Target, a DUF600 family protein from an Anaerolineae bacterium: MMSERGFFDLTDTPTEEIYQVIGQFIAGAIPEAWLSATAYAEIEEEDHGLTFGVYVPAVAPDSIRDFAAGAELYLAFDELRRRLRKPGQVPWVKAQFTVQRDGRFDLEFTYPEDA

Starting antibody Fv: VH: QVQLVQSGAEVKKPGSSVKVSCKASGGTLSTNTVSWVRQAPGQGLEWMGGILTLTGKTNYAQKFQGRVTITADESTSTAYMELSSLRSEDTAVYYCARQGFSLRGSEDDDPSLEVIWGQGTTVTVSS VL: QSALTQPASVSASPGQSITISCTGTSSDVGGYAYVSWYQQHPGKAPKLLIFDVDERPSGVSHRFSGSKSGNTASLTISGLQAEDEADYYCASLYDLLNAVFGTGTKVTVL

The site spanned a target helix carrying Gln20, Gln24 and Phe25, and a strand–loop–strand segment from Val99 to Leu107. CDR-H1 and CDR-H2 lay against the helix, CDR-H3 paired with the backbone of Gly103 and Phe105, and VL met Trp34, Leu35 and the stretch from Gln100 to Arg104.

Binder residues are marked VH or VL and numbered sequentially along each chain; unmarked residues are the target's. All structures and binding effects here were inferred by computation, not observed.

## Mutant 1

Predicted affinity after VH L52V and VL D95N turned out about unchanged. VH Leu52 had packed against Gln24 and Ala27, whereas the shorter valine only grazed Gly28. VL Asn95 traded contact with Trp34 for a hydrogen bond to the Pro31 backbone. The antibody bound in a different pose, which obscured each change's role, and the starting design remained the parent sequence.

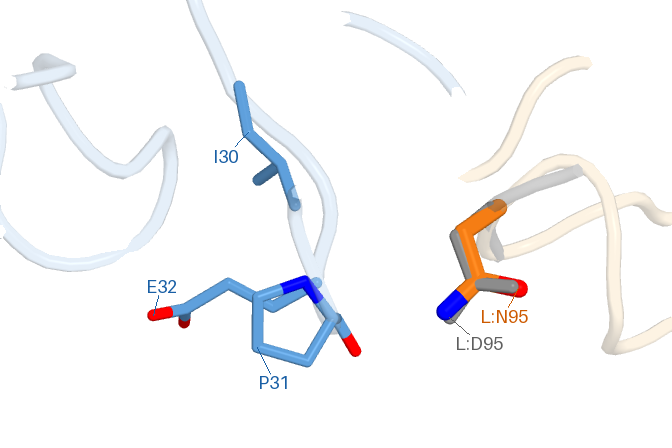
VL D95N near target Ile30, Pro31 and Glu32, with the old binder overlaid on the new pose (old side chain gray, new orange, target blue). In every panel, a dashed line is a polar contact in that particular model; the discussion ignores those that don't recur across predictions.

## Mutant 2

For VH T33F with VL D95N, binding was expected to be weaker than the parent's. VH Thr33 had brushed Gln24, but phenylalanine found no stable partner, while VL Asn95 kept the Trp34 contact. The pose shifted, and VH Asn32 and VH Thr53 lost their hydrogen bonds to Gln24, perhaps because the ring was too bulky.

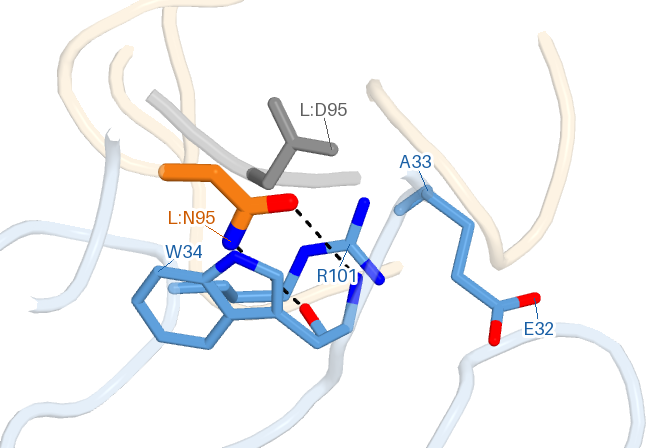
VL D95N beside target Ala33, Trp34 and Arg101.

## Mutant 3

With VH S102T and VH L103K, predicted affinity rose. Threonine kept serine's backbone bonds to Gly103 and Phe105, and lysine lay against Phe105 as leucine had. Threonine suits extended strands, and lysine combines a hydrocarbon stem with a water-friendly tip, but no new contact explained the gain. This mutant became the parent sequence.

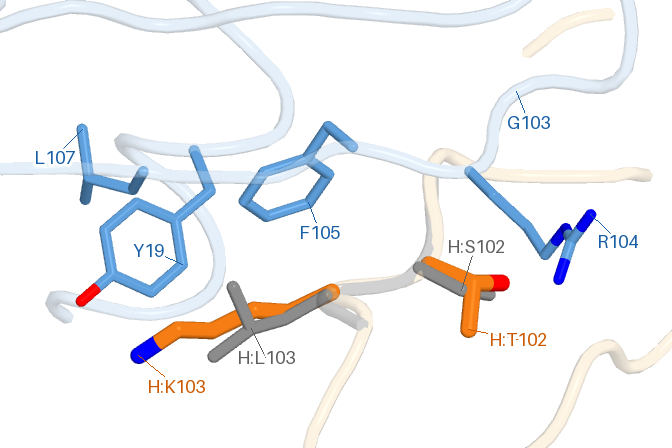
VH S102T and VH L103K beside target Gly103, Arg104 and Phe105.

## Mutant 4

VH T55D with VL L96Y appeared detrimental to modelled binding. VH Thr55 had rested on Gln24 and Phe25; aspartate, a poor match for an aromatic surface, merely skimmed Gly28. VL Tyr96 reached Trp34 and hydrogen-bonded to the Gly103 backbone, but gave up leucine's backbone bond with Arg101 and its contact with Asp102.

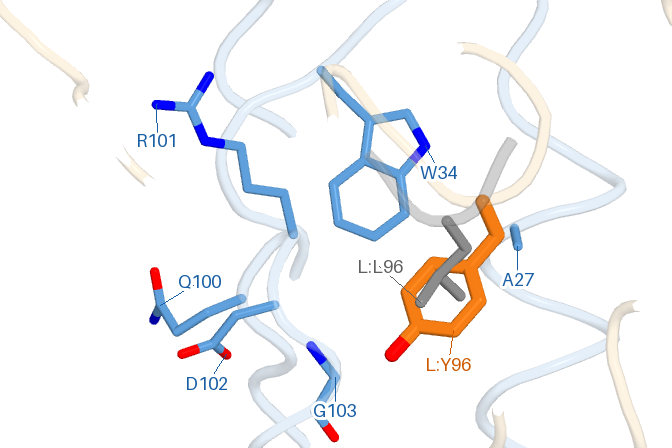
VL L96Y among target Trp34, Arg101, Asp102 and Gly103.

## Mutant 5

Computed binding after VL E55Q and VL L93W was weaker. The old residues had lightly touched Arg104 and Arg101, respectively, and neither replacement held a contact. VH Gln99 and VL Leu96 also let go of Asp102. Removing a negative charge near Arg104, or crowding the loop with tryptophan, could have been responsible.

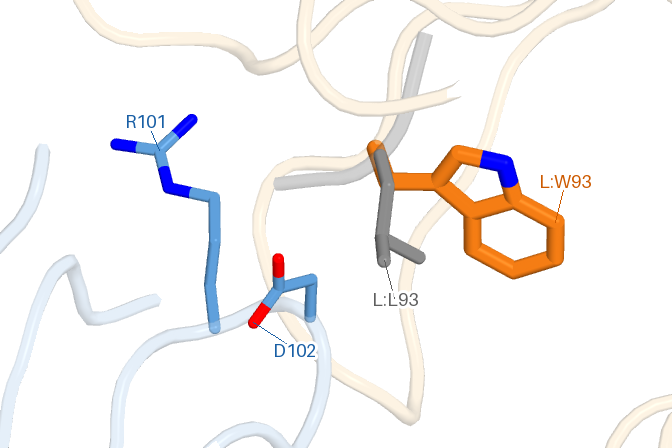
VL L93W near target Arg101 and Asp102.

## Mutant 6

Affinity following VH L113R and VL Y34N was predicted to be much the same. VH Arg113 lost leucine's marginal contact with Asp102 and formed no salt bridge. VL Tyr34 had covered Arg101 and Asp102, while asparagine met only Asp102, adding a hydrogen bond that may have offset the smaller surface. The parent was kept.

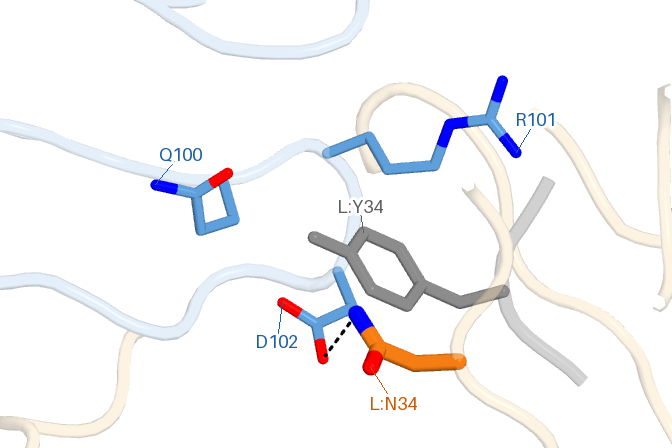
VL Y34N near target Gln100, Arg101 and Asp102.

## Mutant 7

For VH L52R with VH K103R, expected binding fell far below the parent's. VH Arg103 kept Phe105 and added hydrogen bonds to Tyr19 and the Leu107 backbone. However, VH Arg52 met Gln24 where leucine had met Ala27, and hydrogen bonds from VH Thr53 and VH Leu54 to Gln24, and from VH Lys57 to Ala27, disappeared. The long, charged residue at VH 52 may have unsettled CDR-H2.

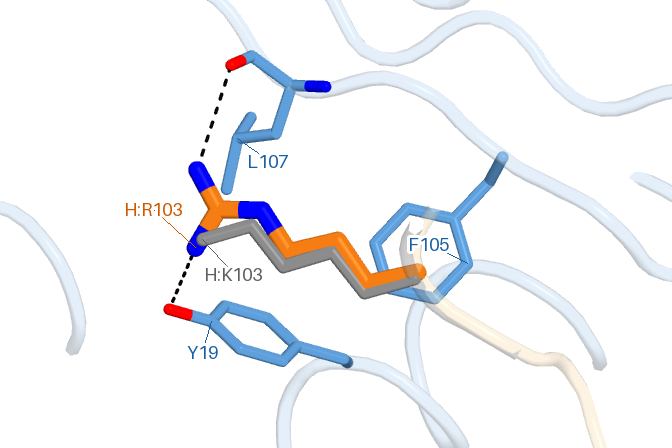
VH K103R beside target Tyr19, Phe105 and Leu107.

## Mutant 8

When the binder carried VH L54H and VL D95I, its predicted affinity fell. Histidine retained leucine's contacts with Val21, Gln24 and Phe25, though a polar ring probably suited this largely hydrophobic patch less well. VL Ile95 left Trp34 for Arg101, and neighboring VL Leu96 lost Asp102, so either change could have contributed.

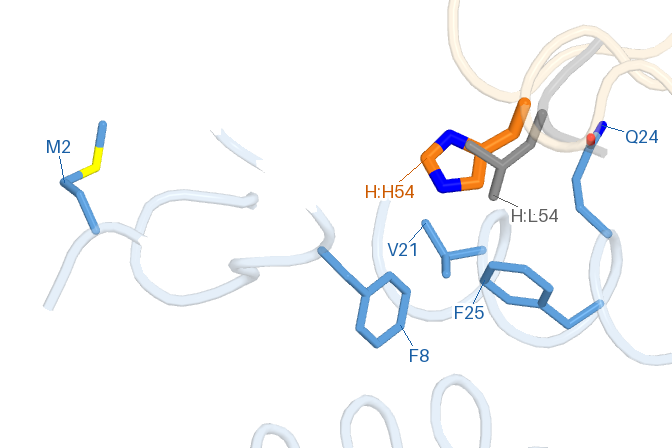
VH L54H against target Val21, Gln24 and Phe25.

## Mutant 9

VH T28Q with VL Y34I appeared inconsequential for computed binding and was not kept. VH Gln28 just reached Glu17, where threonine had made no lasting contact. VL Ile34 covered Arg101 and Asp102 as tyrosine had, suggesting that a ring was unnecessary there.

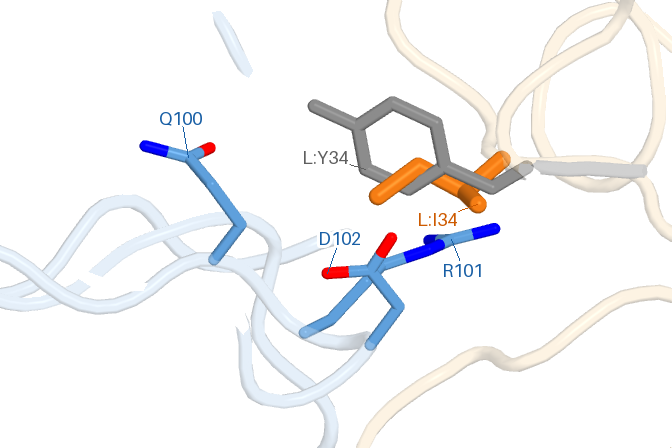
VL Y34I beside target Gln100, Arg101 and Asp102.

## Mutant 10

Binding after VH T102L and VL F51L was predicted to be weaker. VH Leu102 pressed against Gln20 and Gly23, and the pose shifted. The backbone bonds to Gly103 and Phe105 passed from VH 102 to VH Lys103, as though the pairing had slipped by one residue, and VH Phe101 lost its bond to Gln20. VL Leu51 also forfeited phenylalanine's contact with Arg104.

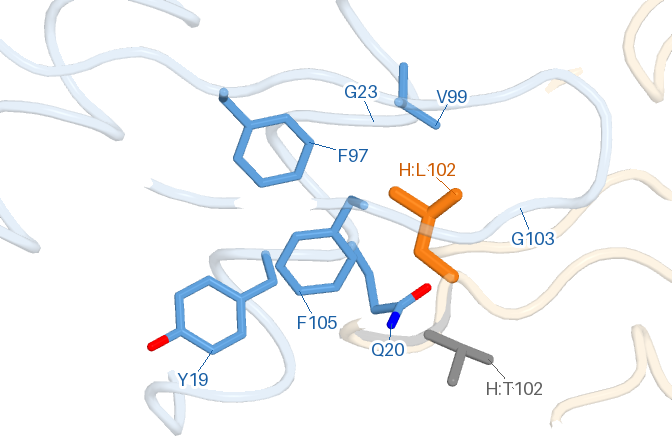
VH T102L among target Gln20, Gly23, Gly103 and Phe105.

## Mutant 11

Modelled affinity following VH L52V and VL Y32R turned out lower. Valine kept Ala27 and added Gln24 and Gly28, but VH Lys57 lost its bond to Ala27. VL Arg32 preserved tyrosine's contacts with Leu35 and Arg101 while losing Pro61. An aromatic ring plausibly suited that leucine and proline better than a charged side chain did.

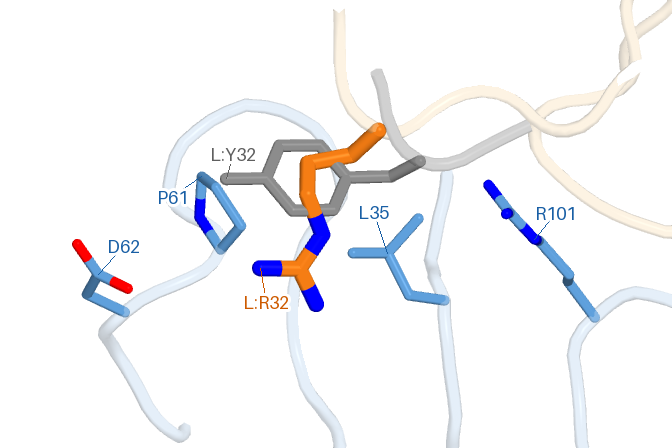
VL Y32R near target Leu35, Pro61 and Arg101.

## Mutant 12

For VH T102A with VL D52G, binding was expected to be stronger than the parent's. Alanine maintained the backbone pairing with Gly103 and Phe105. VL Asp52 had formed a salt bridge with Arg104 but sat near the like-charged Asp102. Glycine may have relieved that repulsion, while VL Glu55 took up the bridge and VL Tyr34 reached Gln100. Both changes entered the parent sequence.

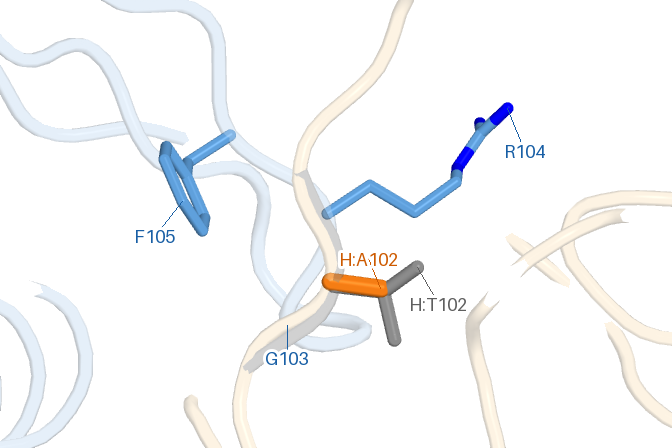
VH T102A beside target Gly103, Arg104 and Phe105.

## Mutant 13

With VH A102T and VH S112D, predicted affinity held steady. Threonine made the same backbone bonds as alanine, consistent with either fitting there. Neither serine nor aspartate at VH 112 engaged the target, although VH Arg104 lost its salt bridge to Asp106. The parent was retained.

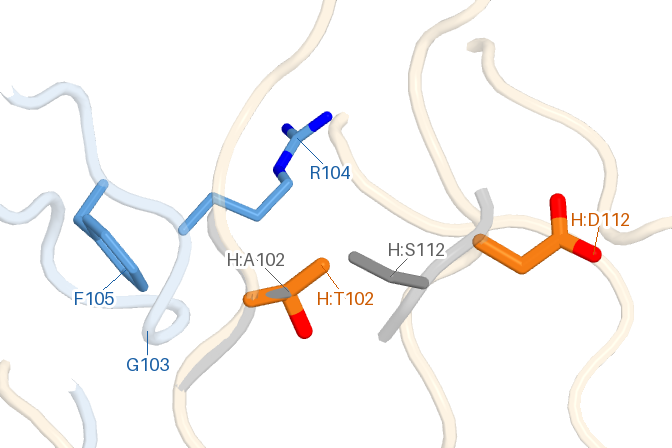
VH A102T and VH S112D, with target Gly103, Arg104 and Phe105.

## Mutant 14

VH A102W with VH R104Y appeared highly detrimental to computed binding. Both kept their backbone bonds and touched more of the target, tryptophan adding Asp102 and Arg104 and tyrosine adding Gln100. Yet tyrosine could not reproduce arginine's salt bridge to Asp106. Mutant 13 had lost that bridge without a clear penalty, so aromatic bulk along this polar surface probably mattered too.

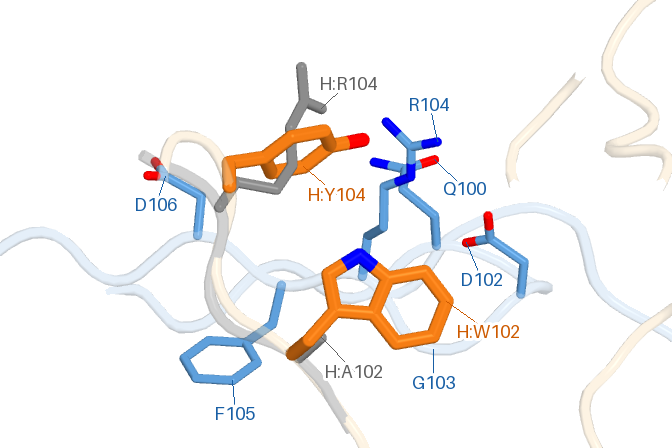
VH R104Y and VH A102W along target Gln100 and Asp102 through Asp106.

## Mutant 15

Predicted binding after VH T33I and VH A102T was stronger. VH Ile33 only grazed Gln24, like threonine before it, and VH Thr102 preserved the backbone pairing. Nearby, VH Leu54 gained Met1 and VH Thr55 gained Gln24, while VH Leu52 lost Gln24. Isoleucine may have helped seat CDR-H2, though its effect was not isolated. This mutant became the parent sequence.

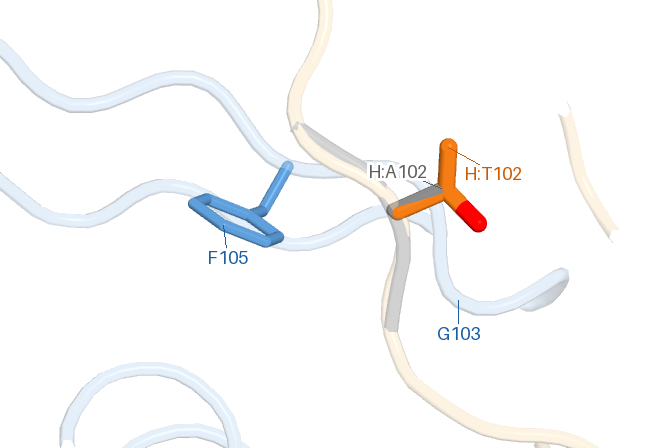
VH A102T beside target Gly103 and Phe105.

## Mutant 16

Computed affinity following VH K103R and VL Y34V was essentially unchanged, and the parent stood. Arginine again added bonds to Tyr19 and Leu107. Valine kept Arg101 and Asp102 but lost tyrosine's hydrogen bond to Gln100 and contact with Arg104, so gains and losses may have cancelled. The result also pointed toward VH L52R as the likelier problem in mutant 7.

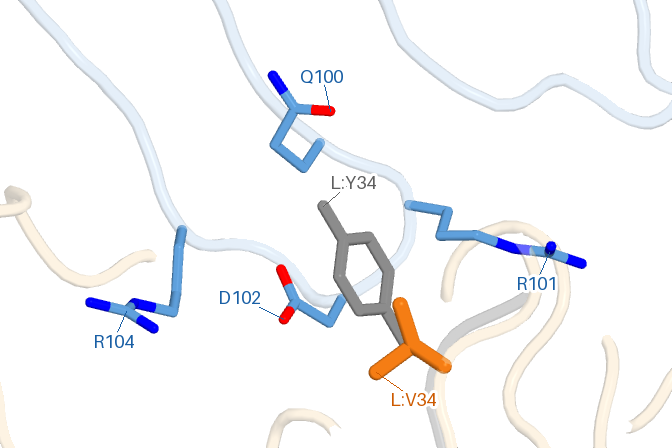
VL Y34V near target Gln100, Arg101, Asp102 and Arg104.

## Mutant 17

For VH K57N with VL Y94P, expected binding was on par with the parent's, and neither change was kept. The shorter asparagine still touched Gly28 but lacked lysine's bonds to the Ala27 and Ile30 backbones. Proline lost tyrosine's packing against Arg101 while retaining the backbone hydrogen bond. Both old side chains therefore seemed replaceable.

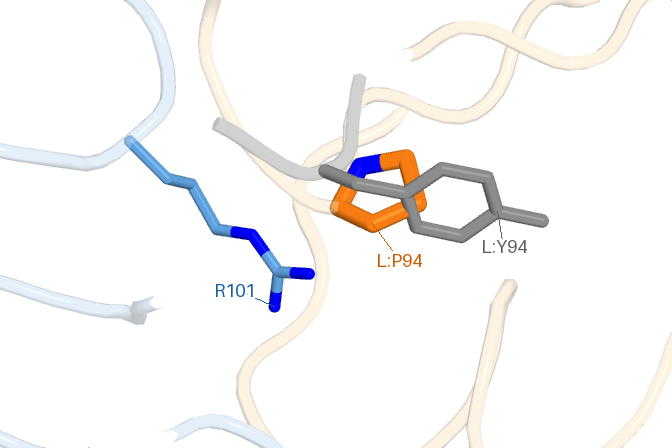
VL Y94P beside target Arg101.

## The final design

Mutant 15 was the best overall, carrying VH T33I, VH S102T, VH L103K and VL D52G. Its interface was modelled with confidence, and its predicted binding was far stronger than the starting design's.

Final sequence: VH: QVQLVQSGAEVKKPGSSVKVSCKASGGTLSTNIVSWVRQAPGQGLEWMGGILTLTGKTNYAQKFQGRVTITADESTSTAYMELSSLRSEDTAVYYCARQGFTKRGSEDDDPSLEVIWGQGTTVTVSS VL: QSALTQPASVSASPGQSITISCTGTSSDVGGYAYVSWYQQHPGKAPKLLIFGVDERPSGVSHRFSGSKSGNTASLTISGLQAEDEADYYCASLYDLLNAVFGTGTKVTVL

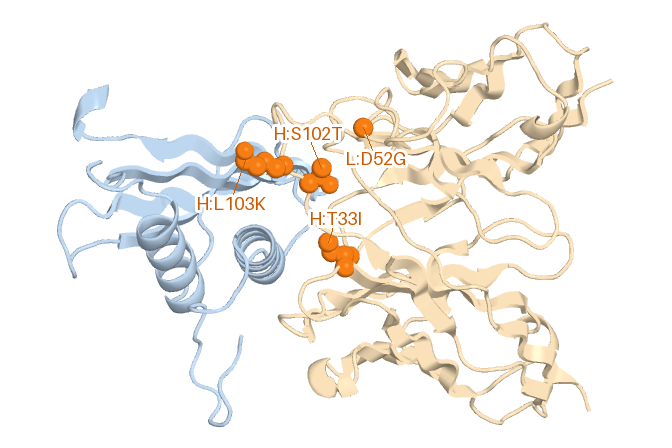
The final complex, with the target pale blue, the binder pale orange and side chains that differ from the start as orange spheres.

## What this target wants

At the center, the predictions favored CDR-H3 pairing with the Gly103 and Phe105 backbone, with VH Phe101 lodged between helix and strands. They favored small threonine or alanine at VH 102, lysine or arginine at VH 103 over Phe105, and arginine at VH 104 facing Asp106.

Along the helix, they favored leucine at VH 52 and VH 54, threonine at VH 55, isoleucine at VH 33, and intact hydrogen bonds from the binder's backbone to Gln24. In VL, they favored Tyr32 against target Leu35 and Pro61, Leu93 and Leu96 at the Arg101 loop, Phe51 and Glu55 beside target Arg104, and glycine over aspartate at VL 52. VL 34 tolerated several smaller residues.

Because changes came in pairs, these individual preferences remained inferences. The predictions disfavored bulky residues at VH 102, large aromatics at VH 33, VH 104, VL 93 and VL 96, and charged or more polar replacements at VH 52, VH 54 and VH 55.